# A nanobody against a tick MADF domain-containing protein

The starting design is a nanobody (VHH) modelled against a largely helical patch of a MADF domain-containing protein from hard ticks (Ixodidae).

Target: MEAFLETVRGYPCLYDKSNIDFKDKDLRAIRWHMIGQQFGMTGEQAAGKFKNFRDRWLKVALEKKKAYKSGAPGKEGKAKSEWTYYYILDSFLRKTPYYAEK

Starting nanobody: QVQLQESGGGLVQPGGSLRLSCAASGSVVRGANIGWYRQAPGKQREPVAISLSDGDLFYAEPVKGRFTISRDNAQNKVYLQMNSLKPEDTAVYYCWLSDSRRGIDSWGQGTQVTVSS

Numbering runs sequentially along each chain, not by an antibody scheme. The nanobody's CDR2 lies across the target's helical residues Leu27, Ile30, Arg31, His33 and Met34, and framework Glu61 reaches the target's Gln37. CDR1 and CDR3 sit near the target's Asp24 and Asp26.

All structures are computed, and each outcome is a model's assessment of the interface rather than a measurement. Every mutant is built on, and compared with, the incumbent, meaning the best design so far. Swapped residues are always the nanobody's.

## Ile for Leu52, Phe for Leu57

This mutant has isoleucine in place of Leu52, which rests on the target's Leu27 and Ile30, and phenylalanine in place of Leu57, which grazes its Met34. The predicted effect is negative, and the mutant cannot be placed reliably. Isoleucine is as hydrophobic as leucine but branches nearer the backbone, so shape may matter here.

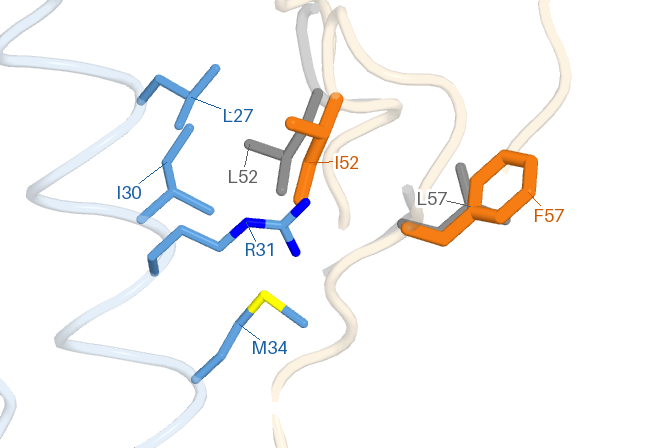
Ile52 and Phe57 near the target's Leu27, Ile30 and Met34, with old side chains gray, new ones orange and target residues blue. Each close-up shows one of several predicted models, with close polar atoms joined by dashes; the discussion ignores those that don't recur across predictions.

## Asn for Asp99, Met for Ser100

CDR3 takes asparagine in place of Asp99, which has no consistent partner, and methionine in place of Ser100, which hydrogen-bonds to the target's Asp24. Predicted affinity rises, and this becomes the incumbent. Met100 lies against Asp24 without the hydrogen bond, while Asn99 stays free. Elsewhere, Leu52 adds contact with the target's Arg31 and Met34, though the nanobody's Asn33 loses its bond to Asp24. Extra nonpolar contact may help, as may shedding a negative charge near an acidic patch.

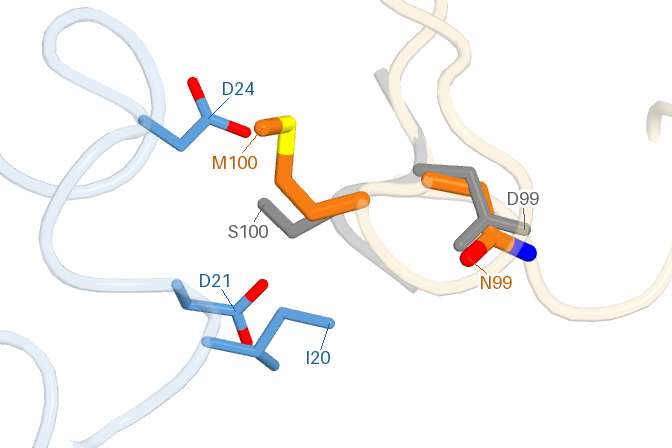
Met100 and Asn99 with the target's Ile20, Asp21 and Asp24.

## Asn for Asp54, Val for Asp56, Met for Leu57

Here asparagine stands in place of Asp54, valine in place of Asp56 and methionine in place of the peripheral Leu57. Both aspartates form salt bridges with the target's Arg31, and Asp56 also hydrogen-bonds to its Tyr11. The combination is computed to be strongly unfavorable, with no dependable binding mode. Removing both charges that face Arg31 is the likely cost.

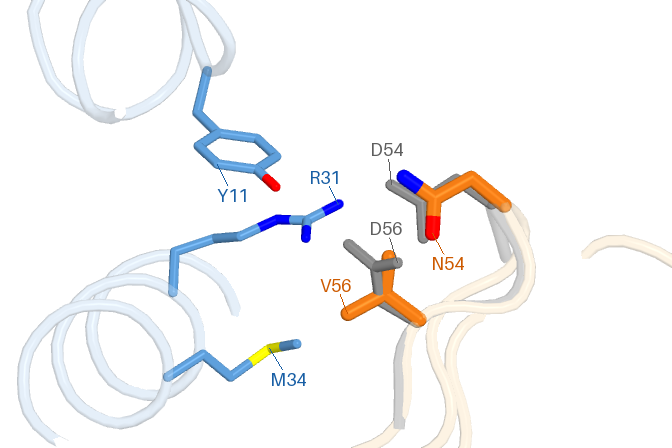
Val56 and Asn54 overlaid on the incumbent's pose, near the target's Tyr11, Arg31 and Met34.

## Gln for Asn33, Asn for Leu52, Tyr for Asp54

The swaps are glutamine in place of Asn33, which brushes the target's Leu27; asparagine in place of Leu52, which spans its Leu27, Ile30, Arg31 and Met34; and tyrosine in place of Asp54, a partner of Arg31. Predicted affinity falls steeply and the placement is uncertain. A polar amide probably suits the hydrophobic helix face poorly, and tyrosine cannot supply a salt bridge.

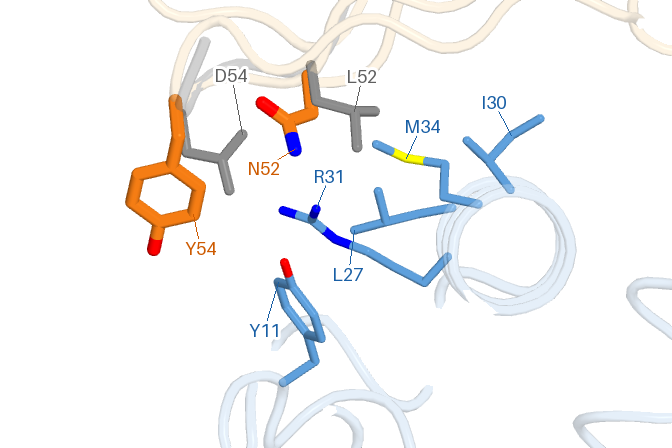
Asn52 and Tyr54 overlaid near the target's Leu27, Ile30, Arg31 and Met34.

## His for Asn33, Gln for Ser98

With histidine in place of Asn33, at the edge of the target's Leu27, comes glutamine in place of Ser98, which hydrogen-bonds to its Asp24. The predicted effect is strongly negative, and no trustworthy complex emerges. Both new side chains are larger and might crowd the approach to Asp24.

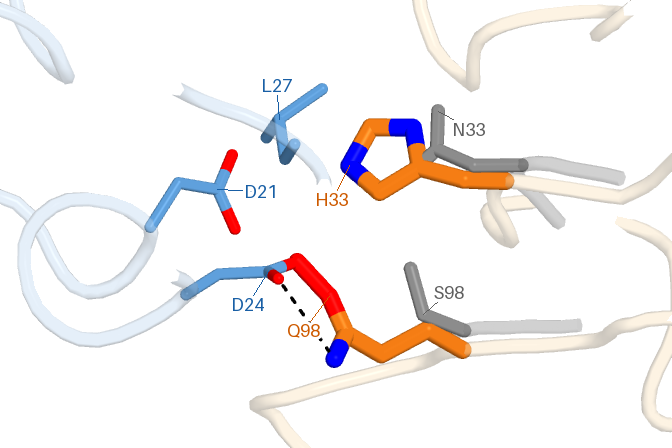
The nanobody's Gln98 and His33 near the target's Asp21, Asp24 and Leu27.

## Tyr for Asp54, Gln for Phe58

Tyrosine in place of Asp54, which pairs with the target's Arg31, accompanies glutamine in place of Phe58, whose ring covers the target's Ile30, His33, Met34 and Gln37. Predicted affinity drops sharply, leaving the orientation unresolved. Losing a broad aromatic surface and a charge pair together plausibly explains it.

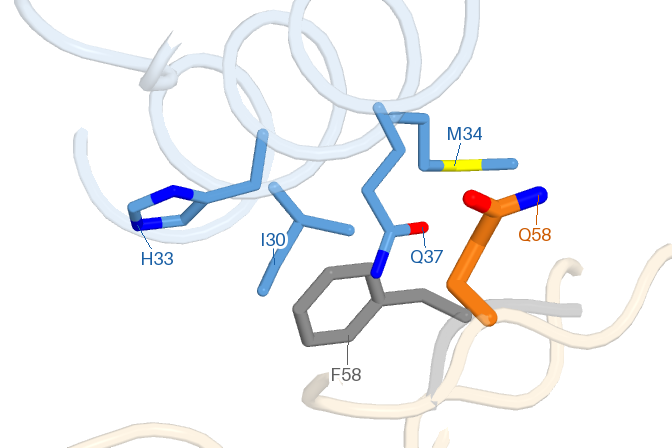
Gln58 overlaid near the target's Ile30, His33, Met34 and Gln37.

## Asn for Leu52, Glu for Asp56, Tyr for Asp105

This mutant carries asparagine in place of Leu52 on the helix face, glutamate in place of Asp56 at the target's Tyr11 and Arg31, and tyrosine in place of Asp105, near its like-charged Asp24 and Asp26. The set is computed to be highly unfavorable and docks unreliably. Any relief of repulsion is probably outweighed by a polar residue at 52 or a longer acid at 56.

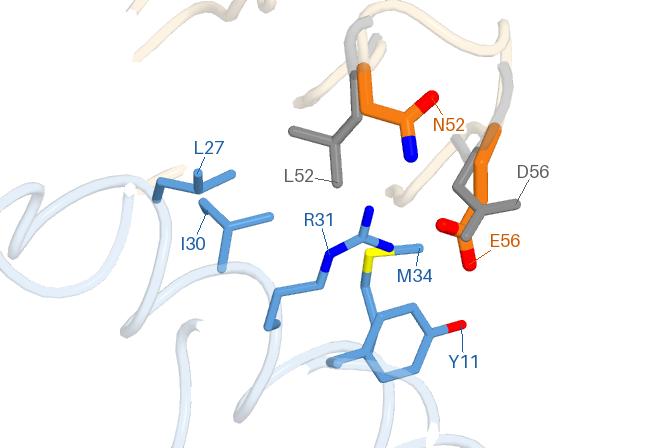
Asn52 and Glu56 overlaid near the target's Tyr11, Ile30, Arg31 and Met34.

## Tyr for Leu52, Tyr for Asp54, Asn for Phe58

CDR2 receives tyrosine in place of Leu52, tyrosine in place of Asp54 and asparagine in place of Phe58. The old residues together cover the target's helix from Leu27 to Gln37. The predicted effect is heavily negative, with no settled arrangement. Added bulk at 52, lost charge at 54 and the missing ring at 58 could each contribute.

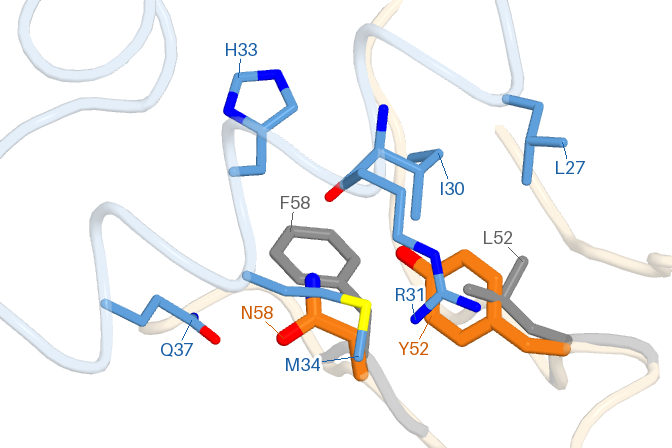
Tyr52 and Asn58 overlaid near the target's Leu27, Ile30, His33 and Met34.

## His for Leu52, Asp for Ser98

Histidine goes in place of Leu52, over the target's Ile30 and Met34, and aspartate in place of Ser98, bonded to its Asp24. Predicted affinity falls a long way, and the model cannot position the nanobody with confidence. Asp98 would presumably repel Asp24, while histidine brings polarity to a nonpolar contact.

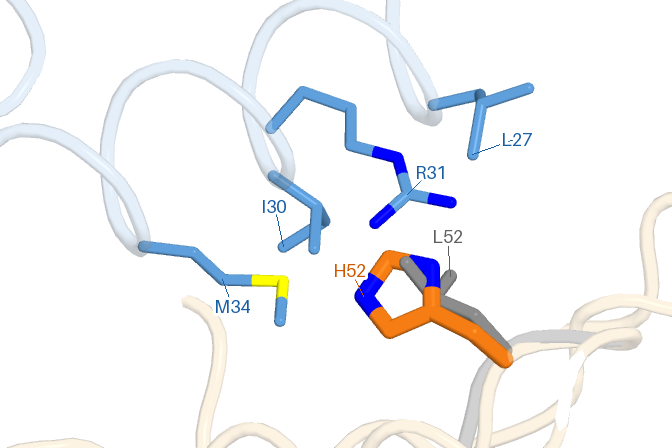
His52 overlaid near the target's Leu27, Ile30, Arg31 and Met34.

## Lys for Ala32, Asp for Met100, Pro for Arg101

The mutant has lysine in place of Ala32, which has no regular contact, aspartate in place of Met100, against the target's Asp24, and proline in place of Arg101, against its Ile20. These swaps are computed to be very unfavorable. Neither Lys32 nor Asp100 finds a lasting partner, Pro101 only skims the target's Lys23, and CDR2 loses packing on the helix. An acid beside Asp24 and a stiffened loop may both dislodge CDR3.

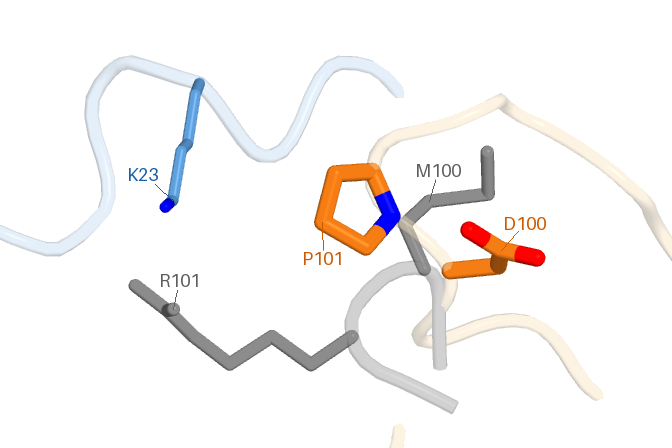
Asp100 and Pro101 with the target's Lys23.

## Ile for Val29, Tyr for Phe58, Lys for Asp105

Here isoleucine is in place of Val29, which makes no sustained contact, tyrosine in place of Phe58 on the helix, and lysine in place of Asp105, near the target's Asp24 and Asp26. The predicted effect is positive, and all three swaps pass into the new incumbent. Lys105 forms salt bridges with both aspartates, Tyr58 keeps phenylalanine's partners, and Ile29 stays unengaged. The nanobody's Trp96 gains the target's Ile30, while Leu52 leaves Leu27. Turning repulsion into attraction is the likeliest reason, although no mutant isolates it.

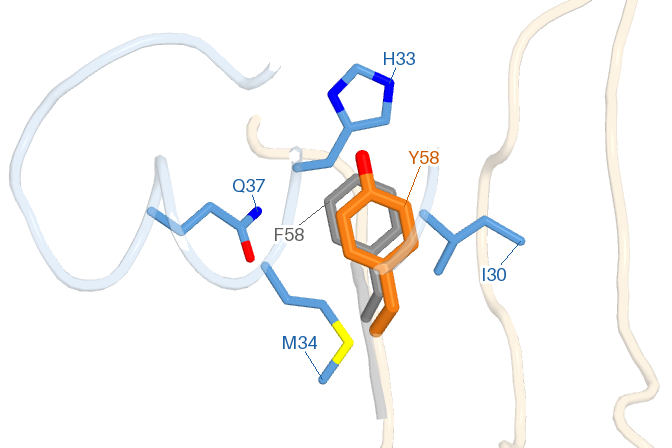
Tyr58 with the target's Ile30, His33, Met34 and Gln37.

## Val for Leu52, Asp for Tyr58

Valine in place of Leu52 is paired with aspartate in place of Tyr58. Both old residues touch the target's Ile30 and Met34. Predicted affinity falls substantially. Val52 moves to the target's Leu27, and Asp58 touches Met34 and pairs with Arg31, while Asp54 loses that salt bridge and Asp56 loses Tyr11. The new charge pair apparently cannot make up for leaving Ile30 less covered.

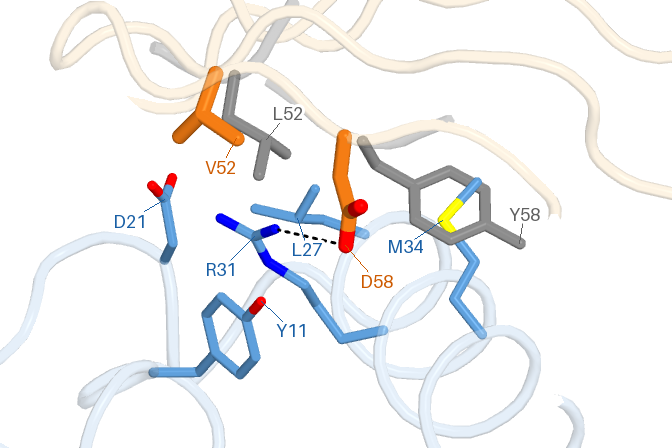
Asp58 and Val52 with the target's Leu27, Arg31 and Met34.

## Glu for Asp54, Asn for Ser98

This mutant puts glutamate in place of Asp54, salt-bridged to the target's Arg31, and asparagine in place of Ser98, hydrogen-bonded to its Asp24. The pair is computed to be unfavorable. Both interactions survive, but Leu52, Asp56 and Lys105 lose their links to the target's Ile30, Tyr11 and Asp24, respectively. The larger side chains may nudge their neighbors out of position.

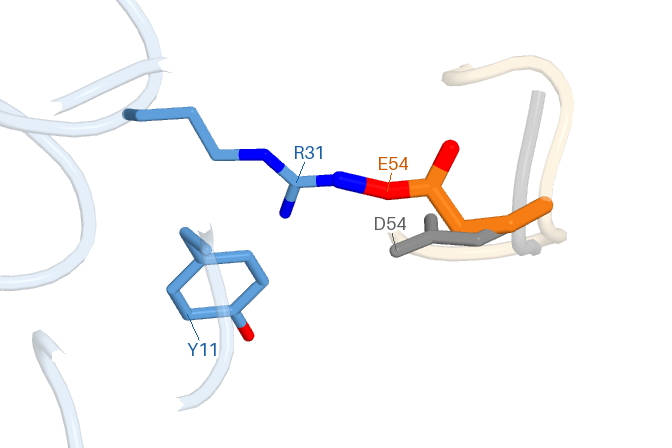
Glu54 with the target's Tyr11 and Arg31.

## Trp for Leu52, Tyr for Asp56, Lys for Trp96

The swaps are tryptophan in place of Leu52, on the target's Ile30 and Met34; tyrosine in place of Asp56, at its Tyr11 and Arg31; and lysine in place of Trp96, against its Asp26 and Ile30. The predicted effect is severely negative, without a credible docked structure. Big rings probably crowd CDR2, while a salt bridge and Trp96's broad surface are forfeited.

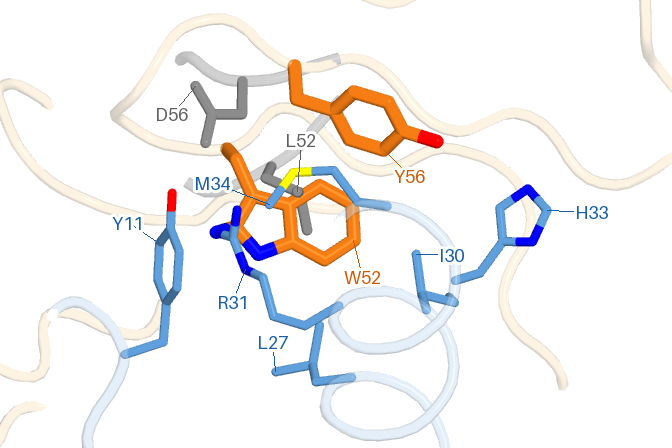
Trp52 and Tyr56 near the target's Tyr11, Ile30, Arg31 and Met34.

## Trp for Leu52, Val for Met100

Tryptophan in place of Leu52, on the helix face, comes with valine in place of Met100, which now touches the target's Ile20 and Asp24. Predicted affinity plunges, and the placement is doubtful. Both new residues are hydrophobic, which points to fit: tryptophan may be too large, or valine too short.

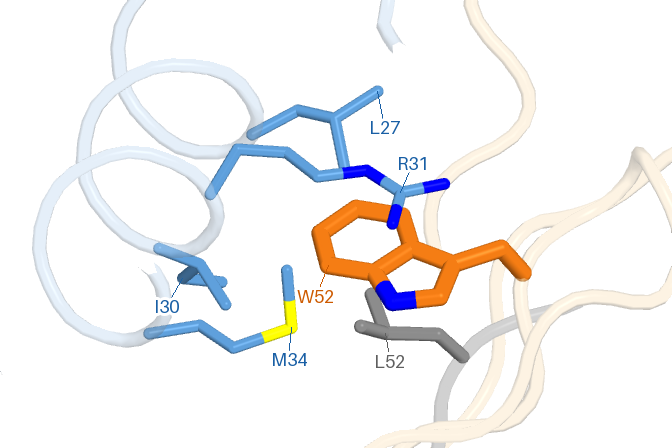
Trp52 near the target's Leu27, Ile30, Arg31 and Met34.

## Phe for Ile50, Lys for Tyr58, Tyr for Arg101

Phenylalanine is in place of Ile50, on the target's Ile30, lysine in place of Tyr58, along the same helix, and tyrosine in place of Arg101, on its Ile20. The mutant is computed to be deeply unfavorable and has no well-defined position. Lys58 would replace a flat ring with positive charge near the target's Arg31, and Phe50 may add crowding.

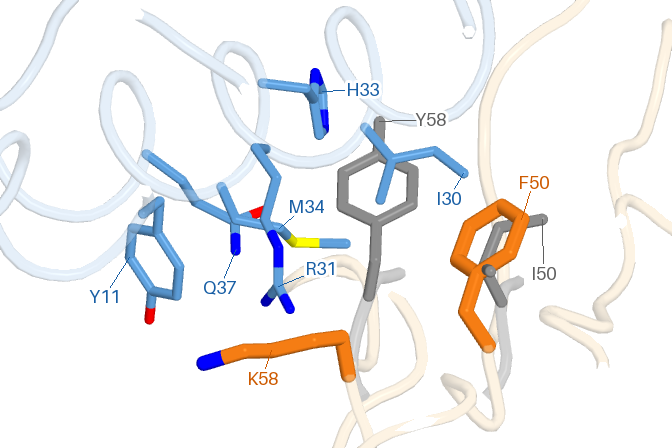
Lys58 and Phe50 near the target's Ile30, Arg31, His33 and Met34.

## Phe for Ile50, His for Met100

This mutant combines phenylalanine in place of Ile50, against the target's Ile30, with histidine in place of Met100, against its Ile20 and Asp24. Predicted affinity falls by a wide margin. Phe50 keeps Ile30, but Tyr58 and Trp96 lose it, and His100 only brushes the target's Ile20 and Asp21. The bigger residue at 50 seems to displace its neighbors, and histidine may lack methionine's reach.

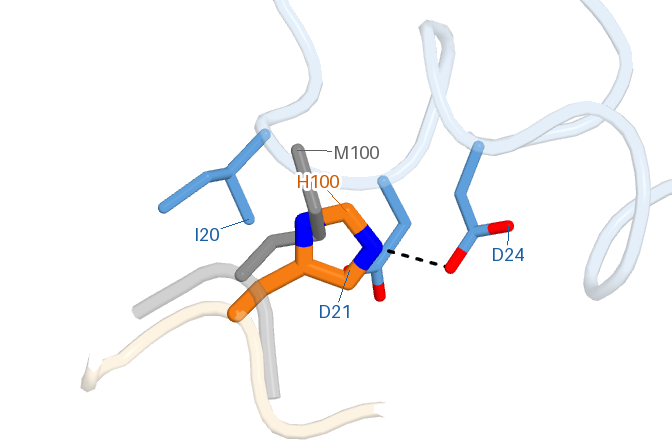
His100 with the target's Ile20, Asp21 and Asp24.

## The final design and what the target wants

The best design carries Ile29, Tyr58, Asn99, Met100 and Lys105. Its predicted binding is far better than the start's, though confidence in the interface is only moderate.

Final nanobody: QVQLQESGGGLVQPGGSLRLSCAASGSVIRGANIGWYRQAPGKQREPVAISLSDGDLYYAEPVKGRFTISRDNAQNKVYLQMNSLKPEDTAVYYCWLSNMRRGIKSWGQGTQVTVSS

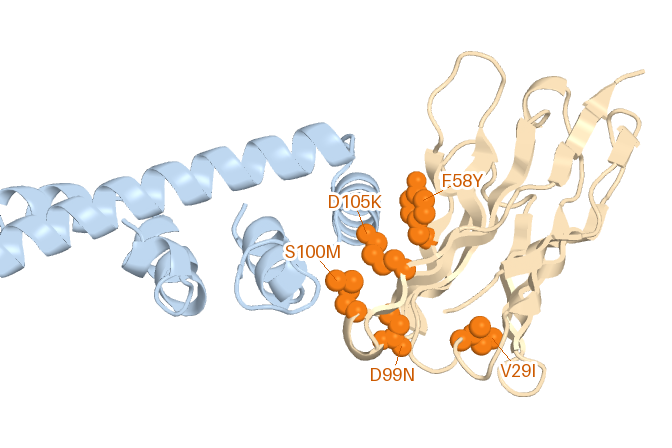
The final complex, with the target pale blue, the nanobody pale orange and side chains that differ from the start as orange spheres.

Because swaps always come in groups, preferences at single positions are inferences. The predictions favor a snug hydrophobic cover for the target's Ile30 and Met34, built from the nanobody's Ile50, Leu52, Trp96 and an aromatic ring at 58, with framework Tyr37 and Pro47 alongside. Every mutant that replaces Leu52, even with another hydrophobic residue, fares worse.

Around that core, they favor short acids at 54 and 56 for the target's Arg31, and retain hydrogen bonds from the Tyr59 backbone and Glu61 to its Gln37. In CDR3 they favor a small serine at 98 and lysine at 105 for the target's Asp24 and Asp26, with the long side chains of Met100 and Arg101 reaching its Ile20. They disfavor extra bulk at 50 or 52, polar residues at 52, nonaromatic residues at 58, and CDR3 acids facing the target's aspartates.